# Side-chain edits in a minibinder against a SigE family sigma factor

The target was a SigE family RNA polymerase sigma factor from Actinomycetota.

Target sequence: MGATLLAIPGNGRALICTLEPLVKSSEQEFDQFFLANYDDVVNALTLITGDRDRATDAAQEAFVKAYAKWSKICSYDLPSAWVRRIAINISRDSHRSERRRRRRELPHRESDAVSPAEQIVGDDAARRLLGGLPPRQREVATLFYVDDRGVADIAAILGLSEGTVKSHLADARDGMRASFDRDGAER

Starting binder sequence: PPPLPDLSPAERAAILRRAESGERRFAKIMGDDDEDDDDDDERLLILYLILAYAYSNISRRRRR

Modelled complex:
């Protein structure tokens, strides 16, 4: 069962060289990619958005798009960065649409605690430290410390320069430390 | 430092090793081996809390 020489039309390059007996290795590669990354993406988005249901929806949509484009994405240097970028973009769009819908629909069910991020931040000190950061600082800190991404990957994921990522990391650490000191000093 | 959530000793050790690795990566990125040991414990504490929160959420959700 040698390697199958099926190339993607229009590319002309050797596509996948770890093919064992089946042409279905591309579908097996996607299944492995999904299993290796899905939970991590959901967890990162949950920390970034403060809302696990919204994070799950954005992650699922991102992986559906990755599946549809897998023949192209699987040859990227970092398919895992691609799917994270898409998931974050989806979650940003979903957040903006949800806020406009809630404003238009009138929040007749609640008083003042409608923000999912504020609810999550109120649960414990760790959530408060991360959730108290501005959005971009929260994204960068989560991707760096929780998702274990390097600066170059984070820059590609968020569409920022590496210098900006480093600046956000420094600011995020300062913000979390200041918030931690405030909580410890409070009675 | 604040107590971690209900984590086993092995989980706590793994989180601590991850936080120390993150600090080494951060110091390397900033271009210096910041040998300011005075701040290292507090920075590790912040990383510890972040990682313990994320790890605890993963552990609680992973029932299956």
């Amino acid at each position: 069962m040698g390697a199958t020489l099926l190339a993607i039309p229009g590319n002309g390059r050797a596509l996948i060289c770890t093919l064992e007996p089946l042409v279905k290795s591309s579908e097996q590669e996607f299944d492995q990619f999904f299993l290796a990354n899905y939970d991590d993406v959901v967890n990162a988005l949950t920390l970034i958005t403060g809302d696990r249901d919204r994070a799950t929806d954005a992650a699922q949509e991102a992986f559906v798009k990755a599946y549809a484009k897998w023949s192209k994405i699987c040859s990227y240097d970092l398919p895992s960065a691609w799917v994270r970028r898409i998931a974050i973009n989806i979650s940003r769009d979903s957040h903006r649409s949800e806020r406009r819908r809630r404003r238009r629909e009138l929040p007749h069910r609640e008083s003042d605690a409608v923000s999912p991020a504020e609810q999550i931040v109120g649960d414990d000190a760790a959530r408060r430290l991360l959730g108290g950061l501005p959005p971009r600082q929260r994204e960068v800190a989560t991707l760096f410390y929780v998702d274990d991404r390097g600066v170059a990957d984070i820059a590609a994921i968020l569409g920022l320069s590496e210098g900006t990522v480093k600046s956000h990391l420094a600011d995020a650490r300062d913000g979390m430390r200041a918030s931690f000191d405030r909580d410890g000093a409070e009675r | 430092p604040p107590p971690l959530p209900d984590l086993s000793p092995a989980e706590r050790a793994a989180i601590l090793r991850r936080a120390e690795s993150g600090e080494r990566r951060f110091a390397k990125i900033m271009g210096d081996d910041d040998e300011d040991d005075d701040d290292d414990d507090e920075r590790l504490l912040i990383l510890y809390l972040i990682l313990a929160y994320a790890y605890s959420n993963i552990s609680r959700r992973r029932r299956r």

All structures and binding effects described here were predicted by computation, and none was measured in the laboratory.

## Binder helices 1 and 3

When F26->Q/I29->R/I46->R was introduced into the starting design, the first parent, predicted binding declined. The edits replaced hydrophobic side chains in helices 1 and 3 with polar or charged ones. Neither parent nor mutant could be placed reliably on the target, so no contact explained the decline.

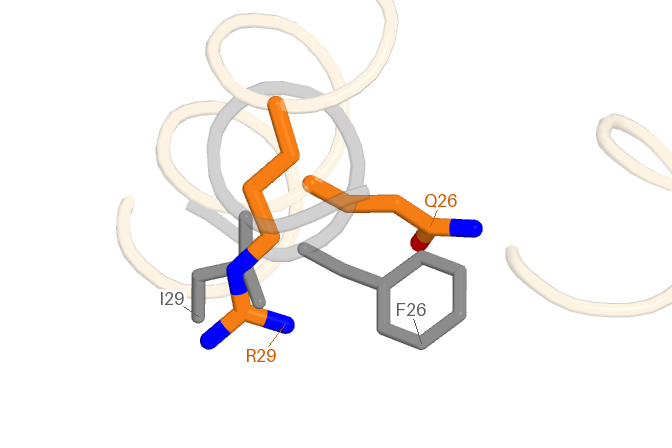
F26->Q/I29->R, with the old binder laid onto the new pose and old side chains gray, new ones orange; target residues, otherwise blue, are too distant to be drawn. Only one of the repeated predictions is pictured each time, with dashes for its possible hydrogen bonds; a bond that most other predictions lack is treated as absent in the text.

With I29->T/L47->K, the binder was expected to bind less tightly. This mutant also gave up hydrophobic surface on both helices, and its placement was equally uncertain. The starting design remained the parent.

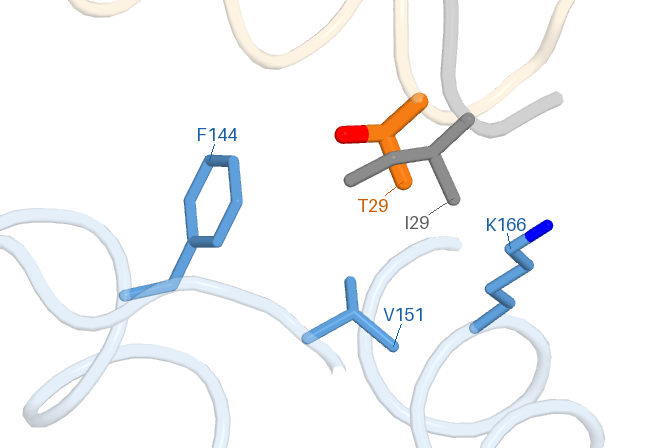
I29->T with target F144, V151 and K166.

The binder bearing F26->Y/M30->Q was predicted to stick to the target far better than the parent. A well-defined complex emerged, in which Y26 of helix 1 lay against target F144, L169 and R173, while Q30 found no lasting partner. Tyrosine plausibly suited this mixed surface, offering a ring to the nonpolar groups and a hydroxyl compatible with polar surroundings, although the contributions of the edits could not be separated. This mutant became the parent.

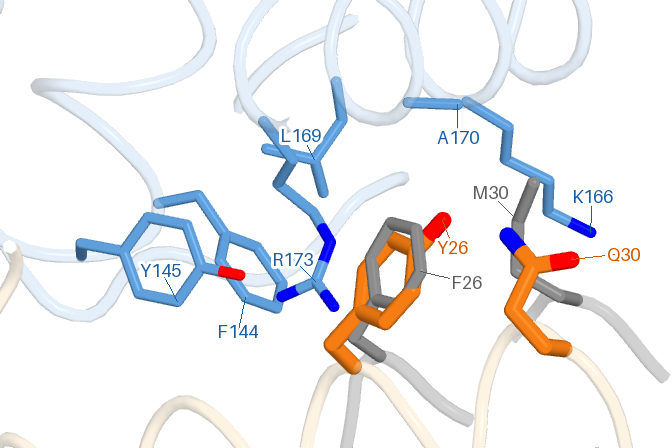
F26->Y/M30->Q with target F144, Y145, K166, L169, A170 and R173.

## Around target F144 and Y145

For E23->Y/L47->I/Y55->K, predicted affinity worsened. Binder E23 had formed a hydrogen bond to target Y145 and a salt bridge with target R173, and tyrosine kept neither. The binder shifted, carrying its position 47 from target Y145 to L129, M176, R177 and F180, and its Y26 away from target F144. Where Y55 had only grazed target N43, K55 met target V146 and paired with D148. The new contacts apparently did not repay the loss of the old arrangement.

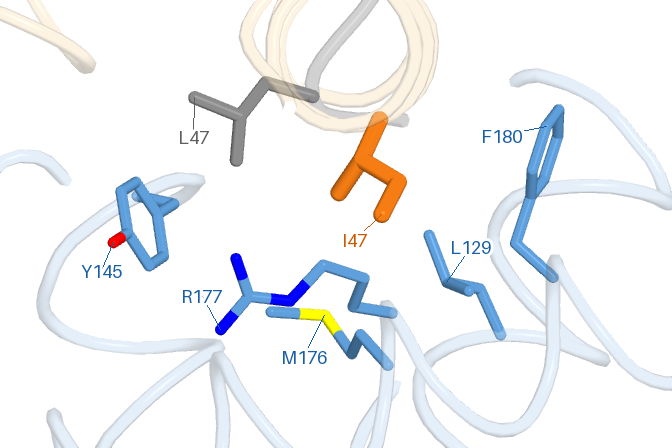
L47->I with target L129, Y145, M176, R177 and F180.

Of the parent and the I29->V/I46->A/L47->I mutant, the better predicted binder was the parent, by a wide margin. In the parent, I29 rested on target F144, V151 and K166, I46 on target L129, M176, R177 and F180, and L47 on target Y145. The mutant had no dependable binding position. Shortening or reshaping these side chains together probably left too little hydrophobic contact to hold either helix.

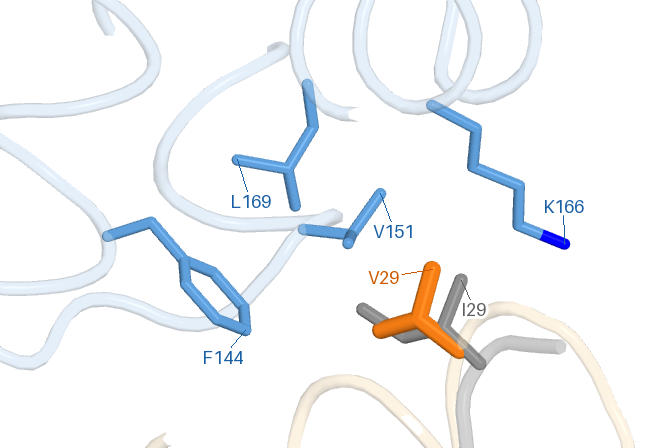
I29->V with target F144, V151, K166 and L169.

When I29->V/N57->I was introduced, predicted binding fell sharply, and the complex again became ill defined. Binder N57, in helix 3, had merely brushed target N43, T46 and R52. Suspicion therefore fell on the methylene group removed from the well-packed I29, a change shared with the preceding mutant, though it was never tested alone.

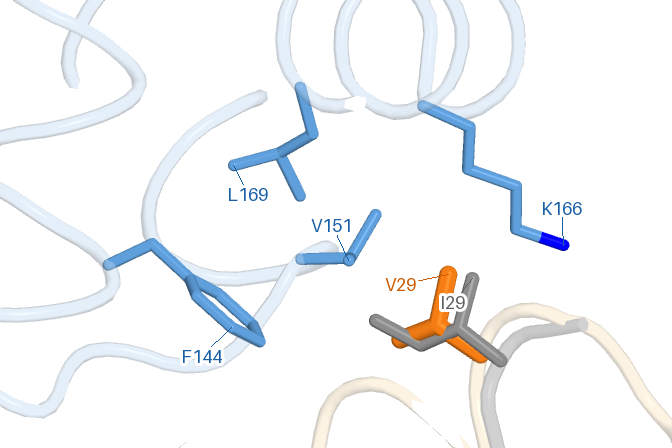
I29->V with target F144, V151, K166 and L169.

## Late helix 3 and the region of target R173

With I50->F/N57->D/R62->L, the binder was expected to bind much less tightly. Binder I50 had sat against target L130, whereas the larger phenylalanine met L129 in a displaced complex. D57 only skimmed target D124, and L62 reached target R52, where the original arginine had held no partner. At the other end of the helix, binder E42 left target F180 and binder R43 left target R173. The rigid ring may have fitted poorly in a space suited to isoleucine.

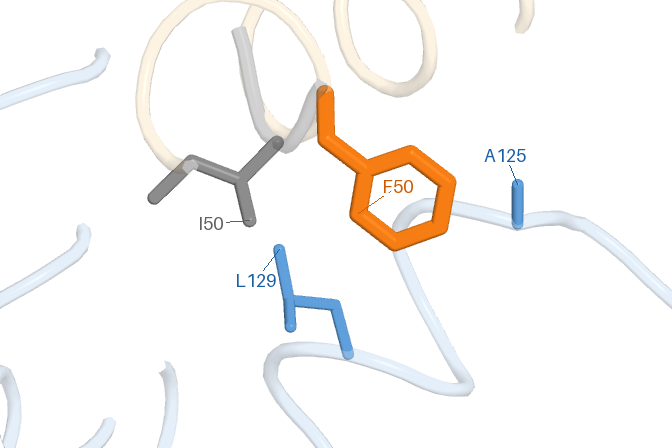
I50->F with target A125 and L129, the old binder laid onto the new pose.

The binder bearing E23->M/Y26->H/E42->K was predicted to stick far worse than the parent and could not be positioned with confidence. The edits removed the salt bridges from binder E23 to target R173 and from binder E42 to target R177, and put a smaller ring against target F144, L169 and R173. Losing both acids beside these arginines may have been costly, but no single edit could be blamed.

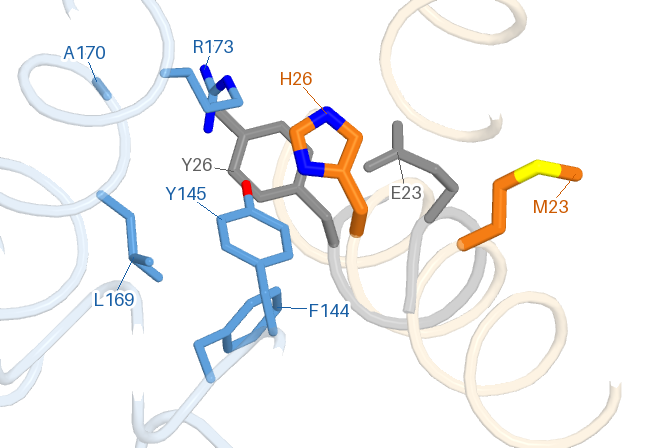
E23->M/Y26->H with target F144, Y145, L169, A170 and R173.

For A54->N/I58->L, predicted affinity dropped steeply. Both binder positions had engaged target N43, A54 through a backbone hydrogen bond and I58 through packing, and neither replacement kept a stable contact. The binder moved, again separating its E42 from target F180 and its R43 from target R173. The bulkier asparagine may have prevented the close approach that alanine allowed.

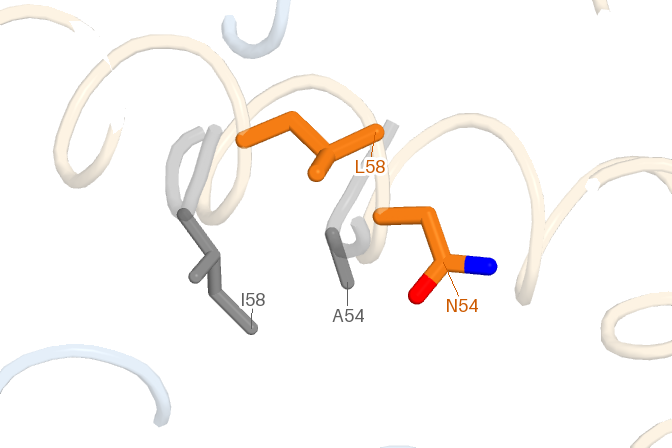
A54->N/I58->L, the old binder laid onto the new pose, with no target residue near enough to be drawn.

## Helix 3 from target M176 to T46

Of the parent and the R43->F/N57->I/R61->A mutant, the better predicted binder was the mutant. Binder R43 had placed a positive charge close to target R173 and R177. Phenylalanine removed that likely repulsion and nestled against target Y145, R173 and M176, whose ring and aliphatic segments suit an aromatic partner. I57 gained packing on target T46, position 61 stayed in marginal contact with target R52, and binder E23 lost its hydrogen bond to target Y145.

F43 offered the clearest explanation, though it was not isolated. The presence of N57->I here also strengthened the earlier suspicion of I29->V. All three edits passed into the new parent.

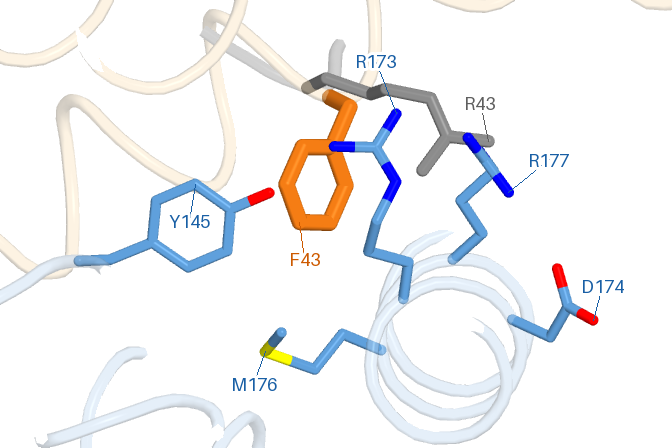
R43->F with target Y145, R173, D174, M176 and R177.

When Y53->Q/I57->A was introduced into this parent, predicted binding declined severely. The ring of binder Y53 had spanned target L47, I120, D123 and A126, but glutamine scarcely reached G122. Alanine gave up target T46 for faint contact with Q119 and D123. As the binder shifted, its F43 left target Y145 and R173 for F180, and new hydrogen bonds from helix 1 to the target backbone did not compensate. Bulk at this end of helix 3 seemed to help hold the rest in register.

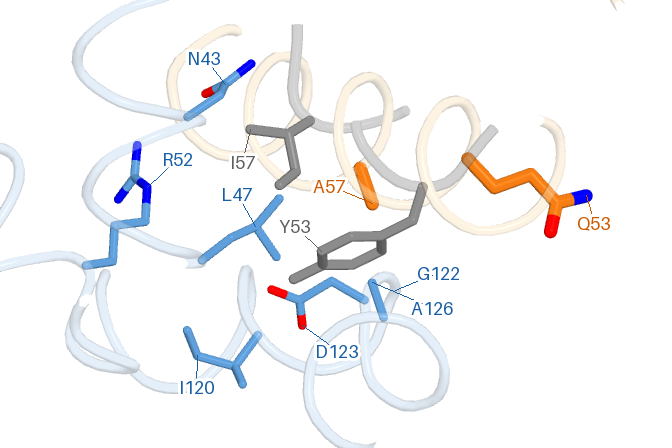
Y53->Q/I57->A with target N43, L47, R52, I120, G122, D123 and A126.

With E42->L/I46->Q/I57->V, the binder was expected to bind far less tightly. Binder I46 had packed against target M176, R177 and F180, of which glutamine retained only F180. Position 42 nearly lost that same ring, binder L45 lost it altogether, and V57 no longer reached target T46. Binder E23 recovered its hydrogen bond to target Y145, to little avail. A polar amide was probably a poor match for the largely nonpolar site around position 46.

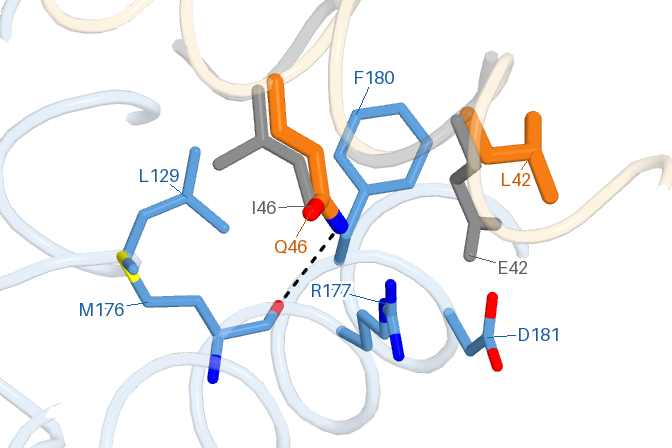
E42->L/I46->Q with target L129, M176, R177, F180 and D181.

## The aromatic contacts

The binder bearing Y26->L/I29->Y/F43->W was predicted to stick much worse than the parent. L26 kept target L169 and gained F144 but lost R173, and the salt bridge from binder E23 to that arginine also disappeared. Y29 met the same target residues as I29, while W43 added target R177 to the partners of F43. Binder Q30 gained a hydrogen bond to target R173, and binder A54 reached target V146. These contacts did not readily explain so large a decline, although the larger rings may have crowded sites that were already filled.

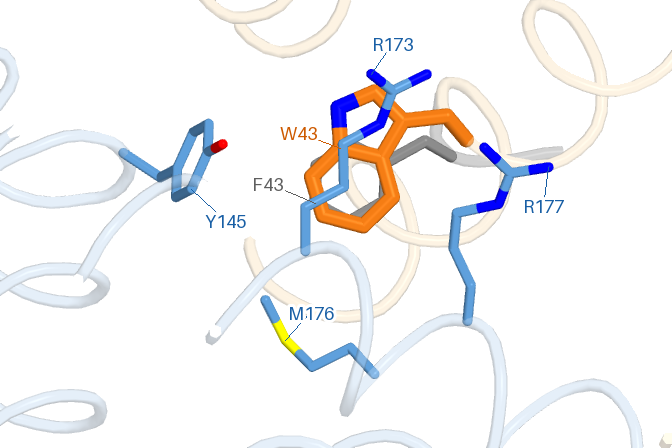
F43->W with target Y145, R173, M176 and R177.

For Q30->R/L47->F/A61->L, predicted affinity worsened greatly. Binder L47 had touched target Y145, but phenylalanine extended to R173 and M176 as well, and binder F43 lost both Y145 and M176. The neighboring rings thus appeared to compete for one site. R30 also brought a positive charge near target R173, where glutamine had only grazed A170. Closer packing of L61 on target R52 did not offset these changes.

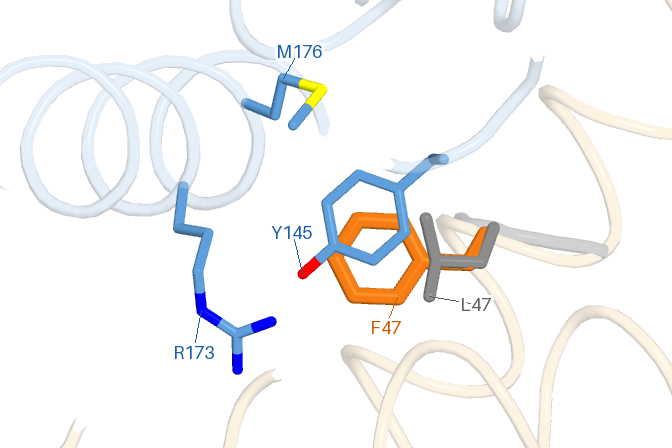
L47->F with target Y145, R173 and M176.

Of the parent and the Y26->H/D39->V/E42->R mutant, neither was clearly the better predicted binder. H26 kept target L169 and R173 and added F144, suggesting that histidine alone had not caused the earlier collapse of E23->M/Y26->H/E42->K. In the binder loop, V39 lost the contact of D39 with target R177. R42 stayed on target F180 and formed a salt bridge with D181, but exchanged a like-charge neighbor, D181, for another, R177. These effects may have cancelled, and the parent was retained.

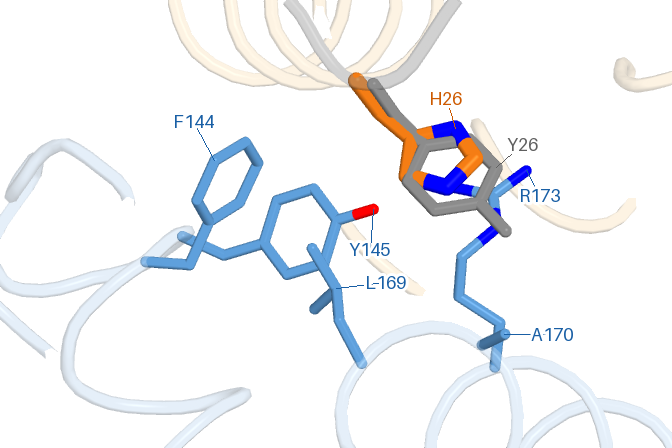
Y26->H with target F144, Y145, L169, A170 and R173.

## The rim of the interface

When E20->R/S21->R/I58->Q was introduced, predicted binding improved. In helix 1, R21 formed a salt bridge with target D148, where serine had made no lasting contact, while position 20 remained unengaged. Q58 exchanged the packing of isoleucine on target N43 for light contact with target D39, D40 and N43, a polar patch suited to an amide. The new charge pair was the likeliest source of the gain, though the edits were only tested together. This mutant became the parent.

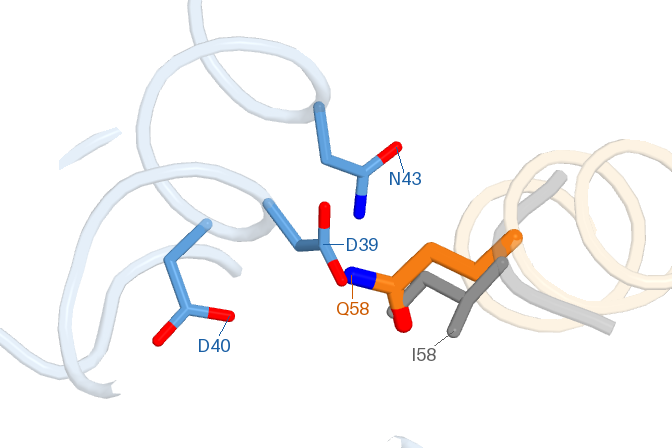
I58->Q with target D39, D40 and N43.

With D40->E/E42->M, the binder was expected to bind about as tightly as before. Binder loop position 40 lost a slight contact with target R177. M42 lay along target R177, F180 and D181 without the like-charge pairing of glutamate, but binder F43 lost target R177. Position 42 again appeared tolerant of a long, flexible side chain, and the parent was kept.

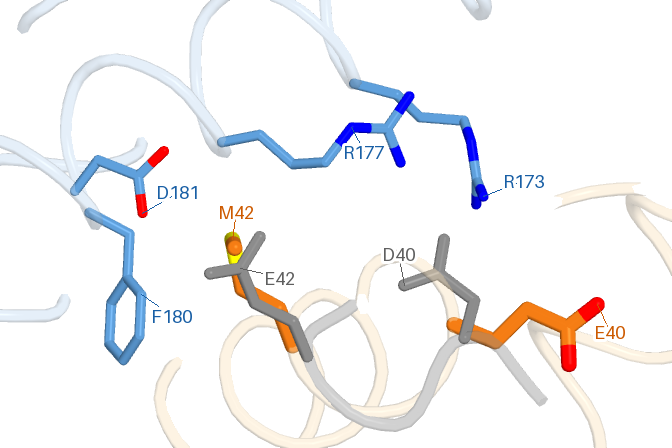
D40->E/E42->M with target R173, R177, F180 and D181.

The binder bearing D39->E/L49->M was predicted to stick about as well as the parent. Neither acid at binder position 39 engaged the target. M49 packed against target A125 and F180, where leucine had only skirted A126 and F180, but this added contact brought no evident benefit, and the edits were not kept.

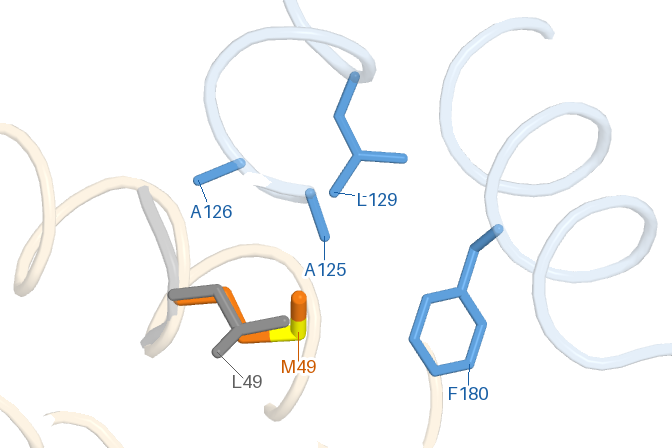
D39->E/L49->M with target A125, A126, L129 and F180.

## The interface as a whole

The best design combined F26->Y/M30->Q, R43->F/N57->I/R61->A and E20->R/S21->R/I58->Q. It was predicted to bind far better than the starting design, through a confidently modelled interface.

Final binder sequence: PPPLPDLSPAERAAILRRARRGERRYAKIQGDDDEDDDDDDEFLLILYLILAYAYSIQSRARRR

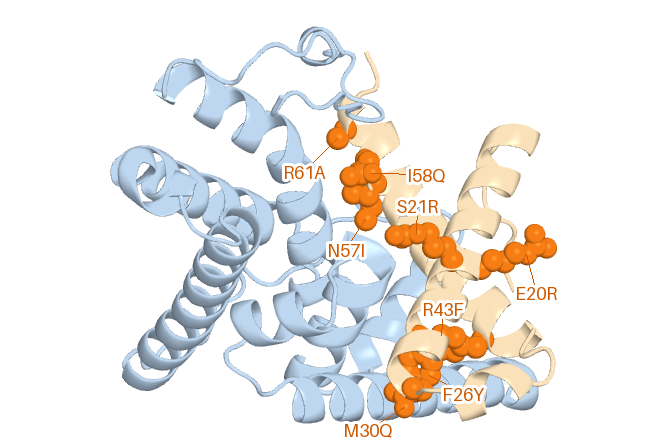
The whole final complex, with the target pale blue, the binder pale orange and side chains that differ from the start as orange spheres.

The predictions favored a closely fitted hydrophobic core on helix 3: phenylalanine at binder position 43 against target Y145, R173, M176 and R177, isoleucine at 46 against M176, R177 and F180, leucine at 47 against Y145, and isoleucine at 50 against L129 and L130. Binder L45 and L51 extended this core to target F180 and V146, and the ring of Y53 covered target L47, D123 and A126.

On helix 1, they favored tyrosine, or possibly histidine, at position 26 against target L169 and R173, and isoleucine at 29 against target F144, V151 and K166. Complementary charges bordered these contacts, with binder E23 paired to target R173, and binder R21 and R25 to target D148. The unedited R18 and R25 also formed hydrogen bonds to the target backbone.

Binder positions 39, 40, 42 and 49 accepted some substitutions with little predicted effect. Although every inference rested on combined edits, the predictions argued against smaller or polar side chains at 29, 46 and 53, added bulk at 29, 47, 50 and 54, a ring larger than phenylalanine at 43, loss of the acid at 23, and positive charge beside target R173.